User: The target is a lipocalin-like domain-containing protein from Bacteroidota.

Target sequence: MKKIHLLAGALLLSGALFTACSDDDDAPNATTIEGTYELEEVNTAEATDFDMDGDSHIDQTEESNCYDSGRITINSDNTFTYVHTAILIDEATGQAGCANPVTLSGTWEAEGTGTDAILTLTYEDETGDNATAFVTKQGNKITWENDNILSRYPDRDAEGGAIYTPGSINYVYEK

Starting minibinder: QKPKKYSKKERKEIKKKQREKELELLKEIEEYSKENPDFAKINNKEGMPGSNSELYKLLKKAKQ

In silico complex, binder last:
């Protein structure tokens, strides 16, 4: 009689549950950090109806195509690149369009696991100053929160003119 | 310069210092805007991840 060392059997059951199932968690994108993450959500503090179709959304990708080219690429050599095309508003005229793309490059380090990590991004900002950001990887997503007190997002005033409204923006990237 | 990992305590201190700088910049913008009423009309981009503010860049250029 050997009851087959039940301790090992219990551990195997737990391991099998984590490895045998998961629609999202088993995907290589969920367990690895490196890769290209496309911008999928631009979540503002309050909903806007920026495209003036009568439906307000927190996620501004529902309100504008400017964000379609946004991405972060995390490389295995500890570098990253970032591309972003924002909405550009001329507040004097109330007209809006897409800005020229902005690119950034720098280095990254991770704390945690490939599935659940904090990435520290180190880079030179557009003015040449050193900057540090902390972004969160959960599964195949990276969330970059802009809670800077000076943060502003595109919105509409009561007359339909384009304006910038103070508030946070959370960017969600997915690979 | 090597990439650096930060502890939770260090990240908290970095964020605290960043917020203090943001508050000082907000005060500078408010003071400049009192004497330069057209300045607020130049605000022209959403905040980018990892950038303090387009207003900070514009303020620094305007004070040159």
């Amino acid at each position: 009689m050997k009851k087959i060392h039940l301790l090992a059997g219990a551990l195997l059951l737990s391991g099998a549950l984590f490895t045998a199932c998961s629609d999202d968690d088993d995907a290589p994108n969920a367990t690895t950090i490196e890769g290209t993450y496309e911008l999928e959500e631009v979540n503002t503090a309050e909903a806007t109806d920026f495209d003036m179709d009568g439906d307000s959304h927190i996620d501004q990708t529902e309100e504008s195509n400017c964000y379609d080219s946004g991405r972060i690429t995390i490389n295995s050599d500890n570098t990253f690149t970032y591309v972003h095309t924002a909405i550009l508003i001329d507040e004097a005229t109330g007209q809006a369009g897409c800005a020229n793309p902005v690119t950034l490059s720098g280095t990254w380090e991770a704390e945690g696991t490939g599935t659940d990590a904090i990435l520290t991004l180190t880079y030179e900002d557009e003015t040449g100053d050193n900057a540090t950001a902390f972004v969160t990887k959960q599964g195949n997503k990276i969330t970059w929160e802009n809670d800077n007190i000076l943060s502003r997002y595109p919105d509409r005033d009561a007359e339909g003119g384009a304006i910038y409204t103070p508030g946070s923006i959370n960017y969600v990237y997915e690979k | 310069q090597k990439p650096k990992k930060y502890s939770k305590k260090e990240r908290k201190e970095i964020k605290k210092k960043q917020r203090e700088k943001e508050l000082e910049l907000l005060k500078e913008i408010e003071e400049y805007s009192k004497e330069n009423p057209d300045f607020a009309k130049i605000n022209n981009k959403e905040g980018m991840p990892g950038s303090n503010s387009e207003l900070y860049k514009l303020l620094k250029k305007a004070k040159q």

All effects described here are computed from the interfaces of predicted structures, not measured.

The first change is R11L. In the binder's first helix, Arg11 forms a salt bridge with target Glu111 and rests against Ile118 and Phe134. What happens?

Expert: Predicted binding is reduced, and the starting sequence remains the working design. The binder cannot be placed reliably, so its new contacts are unknown. Leucine cannot form the salt bridge, which may explain the loss.

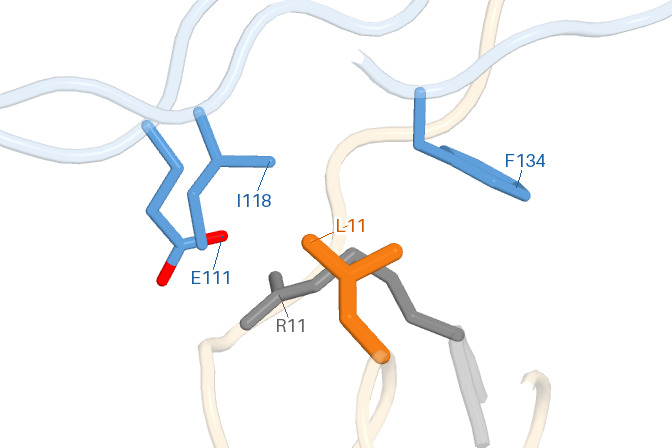
R11L beside target Glu111, Ile118 and Phe134, with the old side chain gray, the new one orange and target residues blue. These views use one predicted model apiece and draw its polar contacts as dashes; the text counts only contacts that most of the models share.

User: What about N43S/K45A? Binder Asn43, in the second helix, touches target Tyr164, and Lys45, in the following loop, touches target Leu88.

Expert: This variant underperforms in silico. Ser43 keeps target Tyr164 and hydrogen-bonds to the Arg152 backbone, while Ala45 bonds through its backbone to target Asn146 and meets Asn148, Leu150 and Ser151. The binder shifts, perhaps into a poorer overall fit.

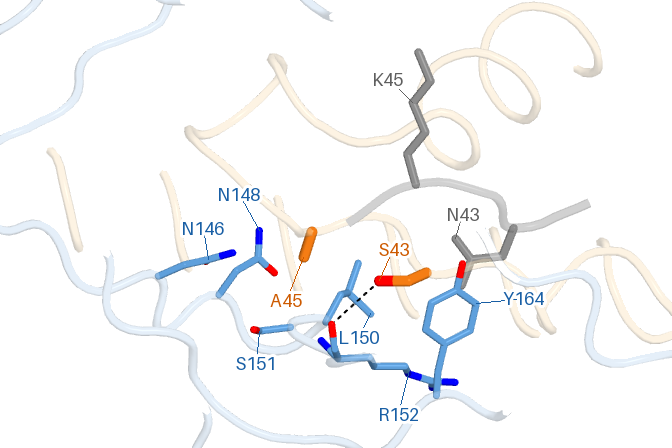
N43S/K45A near target Asn146, Arg152 and Tyr164, with the old binder overlaid on the new pose.

User: And R11Q/E46K? Binder Arg11 pairs with target Glu111, while loop residue Glu46 hydrogen-bonds to target Tyr67 and Tyr171 and touches Ala86 and Ile169.

Expert: Predicted binding is reduced, and no dependable arrangement emerges. Losing the salt bridge or reversing the loop residue's charge could each be responsible.

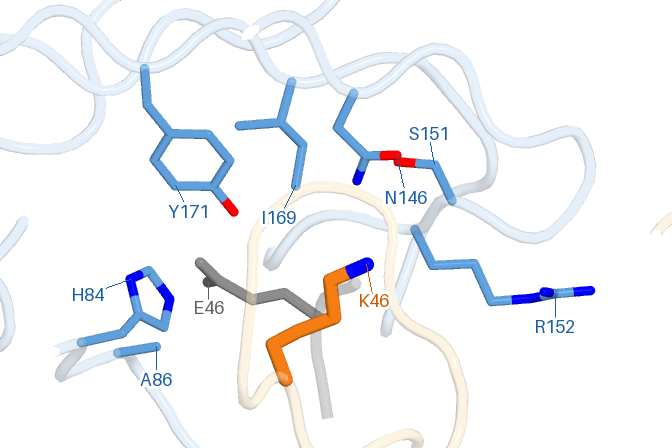
E46K among target His84, Ala86, Ile169 and Tyr171.

User: Does E46Q alone matter, given those bonds to the target's tyrosines?

Expert: Predicted binding is essentially unchanged, and the change is not kept. Gln46 only grazes target Leu150 through Tyr153 and Tyr164, suggesting that the glutamate's bonds add little in this version of the loop.

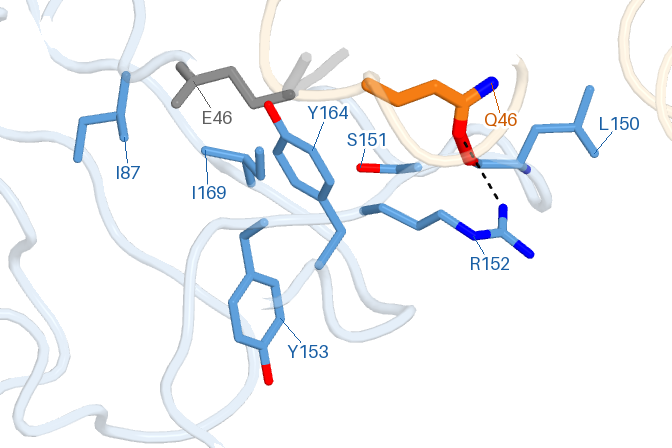
E46Q with target Leu150, Arg152, Tyr153 and Tyr164.

User: How does K15R/N43G/S51G fare? In the binder, first-helix Lys15 touches target Phe134 and pairs with Asp147, Asn43 meets target Tyr164, and loop residue Ser51 has no stable partner.

Expert: It performs about like the working design in silico and is set aside. Arg15 preserves lysine's contacts, as expected from their shared charge. The Gly43 backbone bonds to target Glu91, and Gly51 stays unengaged.

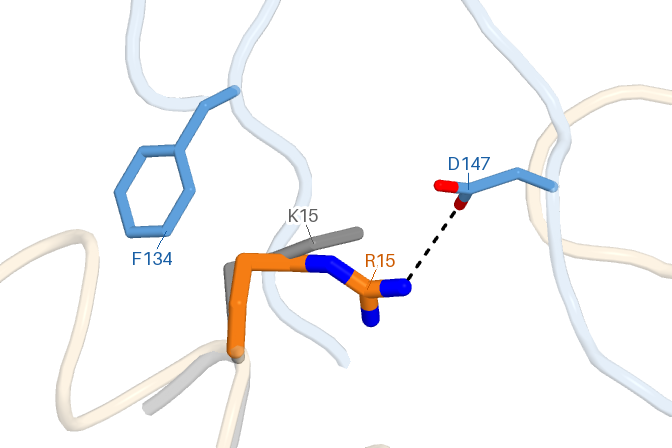
K15R beside target Phe134 and Asp147.

User: What does M48H do? Met48, in the binder's loop, lies against target Val102.

Expert: It leaves predicted binding about unchanged, so methionine stays. His48 hydrogen-bonds to target Tyr82 and Glu126 and touches His84 and Val102. The new bonds may merely repay the cost of taking a polar ring out of water.

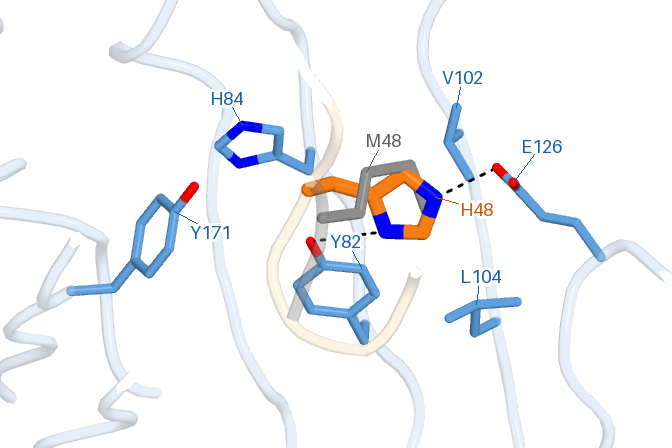
M48H among target Tyr82, His84, Val102 and Glu126.

User: Consider Q18R/A40W/P49A. The binder's first-helix Gln18 bonds to the backbone of target Thr132, and its second-helix Ala40 has no regular contact. Its loop residue Pro49 sits against target Tyr82, Trp144 and Tyr171.

Expert: Predicted binding is improved, and this becomes the working design. Arg18 keeps the backbone bond, Trp40 reaches target Leu150 and Arg152, and Ala49 retains target Trp144. Binder Ser53 also gains a bond to target Asp129. Tryptophan's broad ring plausibly buries more surface, though no single change can be credited.

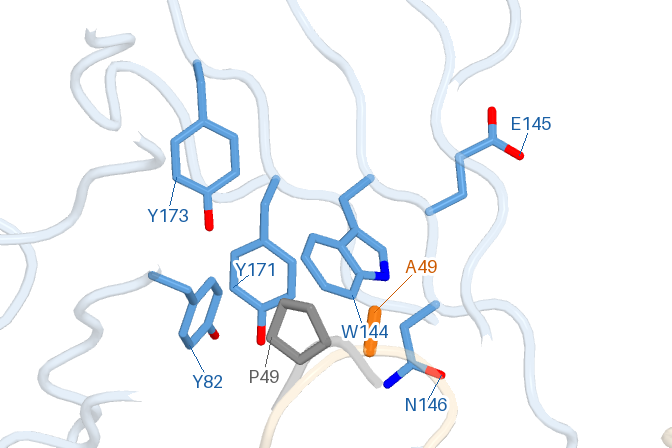
P49A near target Tyr82, Trp144 and Tyr171.

User: And I42K/M48P? Ile42, in the binder's second helix, lacks a consistent partner, while Met48 now touches target Tyr82, Tyr123 and Trp144.

Expert: The pair outperforms the working design in silico and is carried forward. Lys42 meets target Glu91, and Pro48 nestles against target Tyr82, His84, Trp144 and Tyr171. The backbone of binder Ala49 gains bonds to target Tyr82 and Tyr123. Proline may stiffen the loop in a shape that suits these aromatic rings, but Lys42 could also contribute.

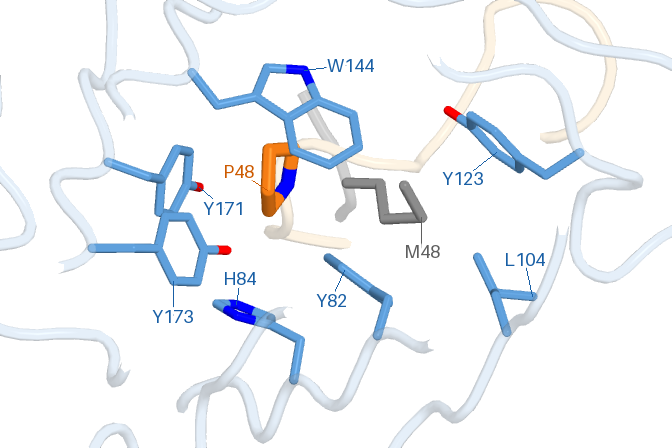
M48P among target Tyr82, His84, Trp144 and Tyr171.

User: What about P3R/E46L/A49Y? Pro3, near the binder's N-terminus, touches target Thr107 and Glu109. Binder Glu46 now bonds to target Tyr67, His84 and Tyr171, and Ala49 fits against target Tyr82, Tyr123 and Trp144.

Expert: Predicted binding is sharply reduced. Arg3 adds a salt bridge to target Glu109 and Tyr49 adds contact with target Leu104, but Leu46 only skims the surface. Losing glutamate's hydrogen bonds and crowding the loop are both plausible causes.

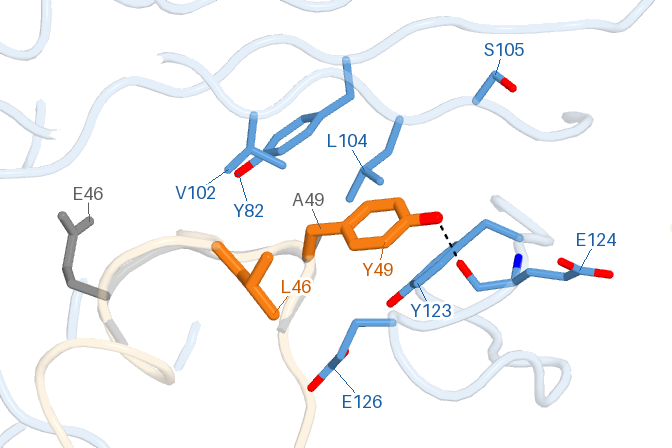
E46L and A49Y with target Tyr82, Leu104, Tyr123 and Glu126.

User: How about L25K? Leu25, in the binder's first helix, leans on target Leu150.

Expert: It underperforms by a wide margin in silico. Lys25 still touches Leu150, but binder Ser51, Asn52 and Ser53 lose their bonds to target Asp125, Asn148 and Asp129. A charge probably suits this hydrophobic spot poorly, with effects that spread.

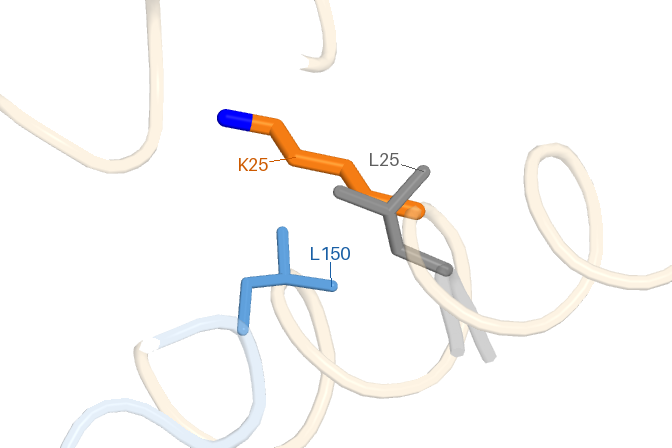
L25K beside target Leu150.

User: What follows from N52T? In the binder's third helix, Asn52 hydrogen-bonds to target Asn148 and touches Leu150.

Expert: Predicted binding is improved, so Thr52 joins the working design. It keeps the Asn148 bond without the Leu150 contact. Binder Lys41 now meets target Glu91, while Ala49 loses its bond to target Tyr82. These contacts do not clearly explain the gain.

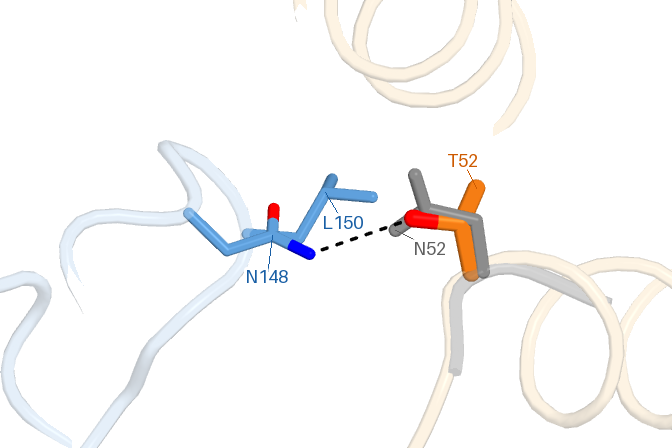
N52T beside target Asn148 and Leu150.

User: And R18Y/R19Q/K57Y? Binder Arg18 and Arg19 bond to the backbones of target Thr132 and Asp147, respectively. Third-helix Lys57 bonds to target Thr127 and forms a salt bridge with Asp129.

Expert: This greatly reduces predicted binding and leaves the binder's position uncertain. Removing so much positive charge opposite an acidic target is a likely reason, though the changes cannot be separated.

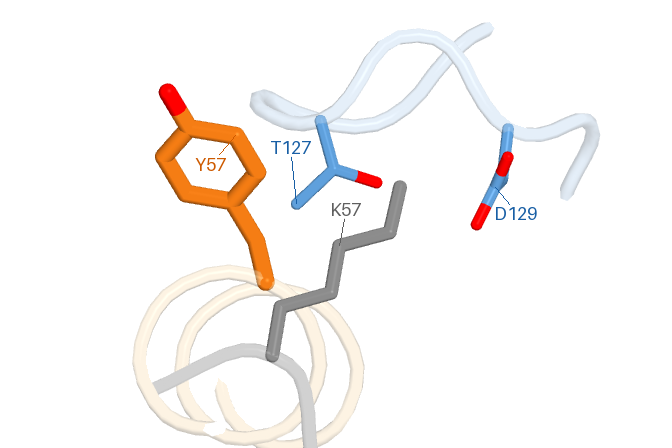
K57Y near target Thr127 and Asp129.

User: What does E46Q do in the current working design, where Glu46 bonds to target Tyr67, His84 and Tyr171?

Expert: Here it underperforms in silico. Gln46 makes only glancing contacts, and binder Gly47 loses its backbone bond to target Tyr171. The same change is neutral in the starting design, so the remodelled loop seems to depend more on glutamate.

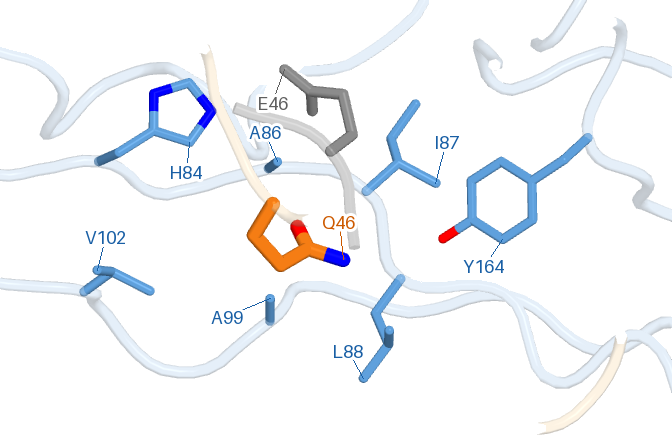
E46Q with target His84, Ala86, Ala99 and Val102.

User: What about N43I? Binder Asn43 now has no lasting contact with the target.

Expert: Predicted binding is strongly reduced. Ile43 finds no partner either, but binder Trp40 loses target Leu150, and Glu46 trades its bond to target His84 for one to the Ile87 backbone. The branched side chain may act indirectly, disturbing the passage from helix to loop.

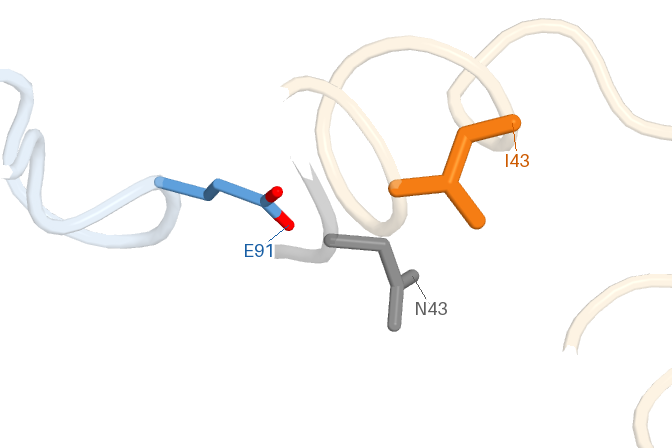
N43I near target Glu91.

User: And A49Y alone? Binder Ala49 touches target Tyr82, Tyr123 and Trp144, and its backbone bonds to Tyr123.

Expert: The variant underperforms the working design in silico. Tyr49 lies against target Glu126 instead, and binder Glu46 and Pro48 lose interactions with target His84. Tyrosine is probably too bulky to fit without displacing its loop neighbours.

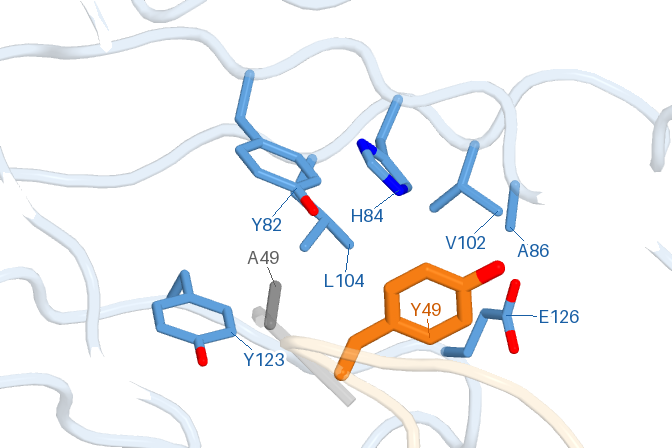
A49Y among target Tyr82, His84, Tyr123 and Glu126.

User: How does P3E/K45M/E46D compare? Binder Pro3 touches target Thr107 and Glu109, Lys45 brushes target Glu126, and Glu46 bonds to target Tyr67, His84 and Tyr171.

Expert: Predicted binding is much reduced. Asp46 keeps those bonds and Met45 reaches target Leu150 and Arg152, but Glu3 hardly reaches target Ala110 and the binder shifts. The shorter aspartate may pull the loop out of place, or target Glu109 may repel Glu3.

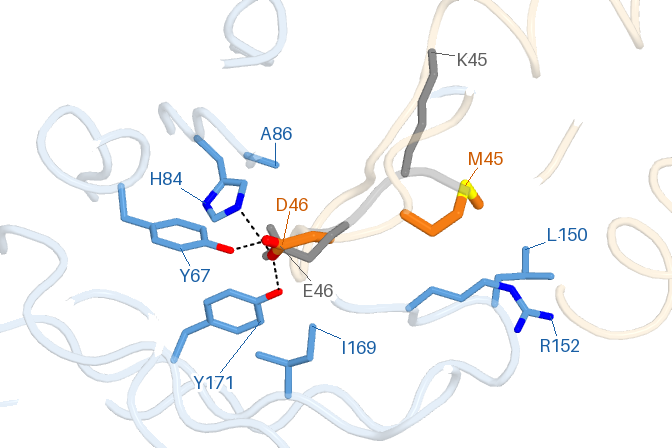
K45M and E46D with target Tyr67, His84, Leu150, Arg152 and Tyr171.

User: What of W40F/E54Y/L59F? Binder Trp40 covers target Leu150 and Arg152. In the third helix, Glu54 touches target Thr127 near the like-charged Glu126, and binder Leu59 has no stable contact.

Expert: It underperforms heavily in silico. Phe40 only grazes Arg152, Tyr54 keeps Thr127, and Phe59 stays unengaged. Binder Ser51 and Ser53 lose their bonds to the target's aspartates. Lost tryptophan coverage may outweigh any relief of repulsion, but the cause is not isolated.

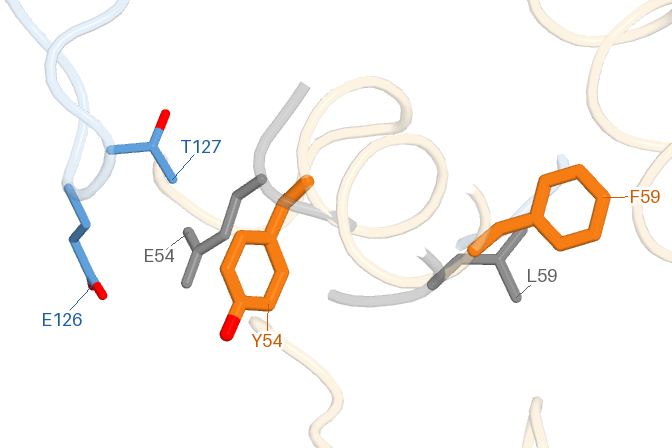
E54Y and L59F with target Glu126 and Thr127.

User: And R19K/S51V? Binder Arg19 bonds to the backbone of target Asp147 and touches Ile149, while Ser51 bonds to target Asp125.

Expert: Together they reduce predicted binding. Lys19 keeps arginine's contacts and adds a salt bridge with Asp147, but Val51 has no partner, and binder Trp40 slips off target Leu150. The missing serine hydroxyl is a plausible cause.

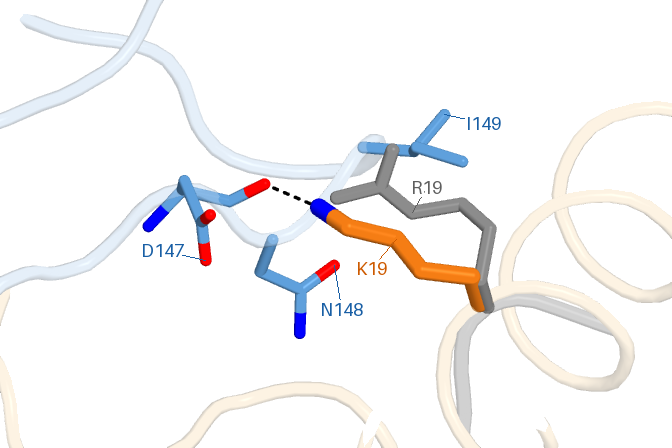
R19K beside target Asp147, Asn148 and Ile149.

User: What happens with L23E/E46Q? The binder's first-helix Leu23 rests on target Ile149, and Glu46 bonds to target Tyr67, His84 and Tyr171.

Expert: Predicted binding is reduced. Glu23 still touches Ile149, while Gln46 scarcely reaches His84 and Tyr171. E46Q alone also underperforms in this working design, so it may account for the loss.

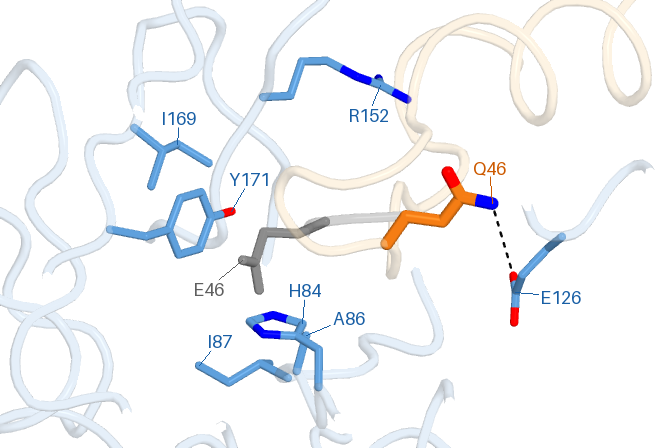
E46Q near target His84, Ala86 and Tyr171.

User: Which design comes out best, and what does this target want from a binder?

Expert: The best carries Q18R/A40W/I42K/M48P/P49A/N52T, and its predicted binding is greatly improved over the start, with a confidently modelled interface.

Final sequence: QKPKKYSKKERKEIKKKRREKELELLKEIEEYSKENPDFWKKNNKEGPAGSTSELYKLLKKAKQ

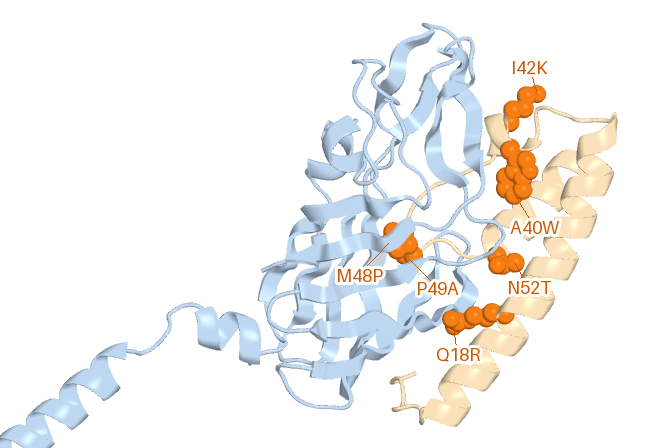
The final complex, with the target pale blue, the binder pale orange and side chains that differ from the start as orange spheres.

Along the binder's first helix, the predictions favor Arg11 opposite target Glu111 and a hydrophobic Leu25 against target Leu150. Binder Arg18, Arg19 and the more distant Lys57 appear useful as a group, supplying positive charge and hydrogen bonds. A large aromatic at binder position 40 seems to suit target Leu150 and Arg152, although it is never changed alone.

In the binder's loop, they favor glutamate at 46 for target Tyr67, His84 and Tyr171, followed by compact proline and alanine at 48 and 49 against the aromatic patch around target Tyr82 and Trp144. Small hydroxyl-bearing residues at binder positions 51 to 53 bond to target Asp125, Asn148 and Asp129.

The predictions disfavor leucine at binder position 11, lysine at 25, isoleucine at 43, tyrosine at 49, and replacing Glu46 once the loop is remodelled. They also suggest judging each new contact by what is lost elsewhere in the interface.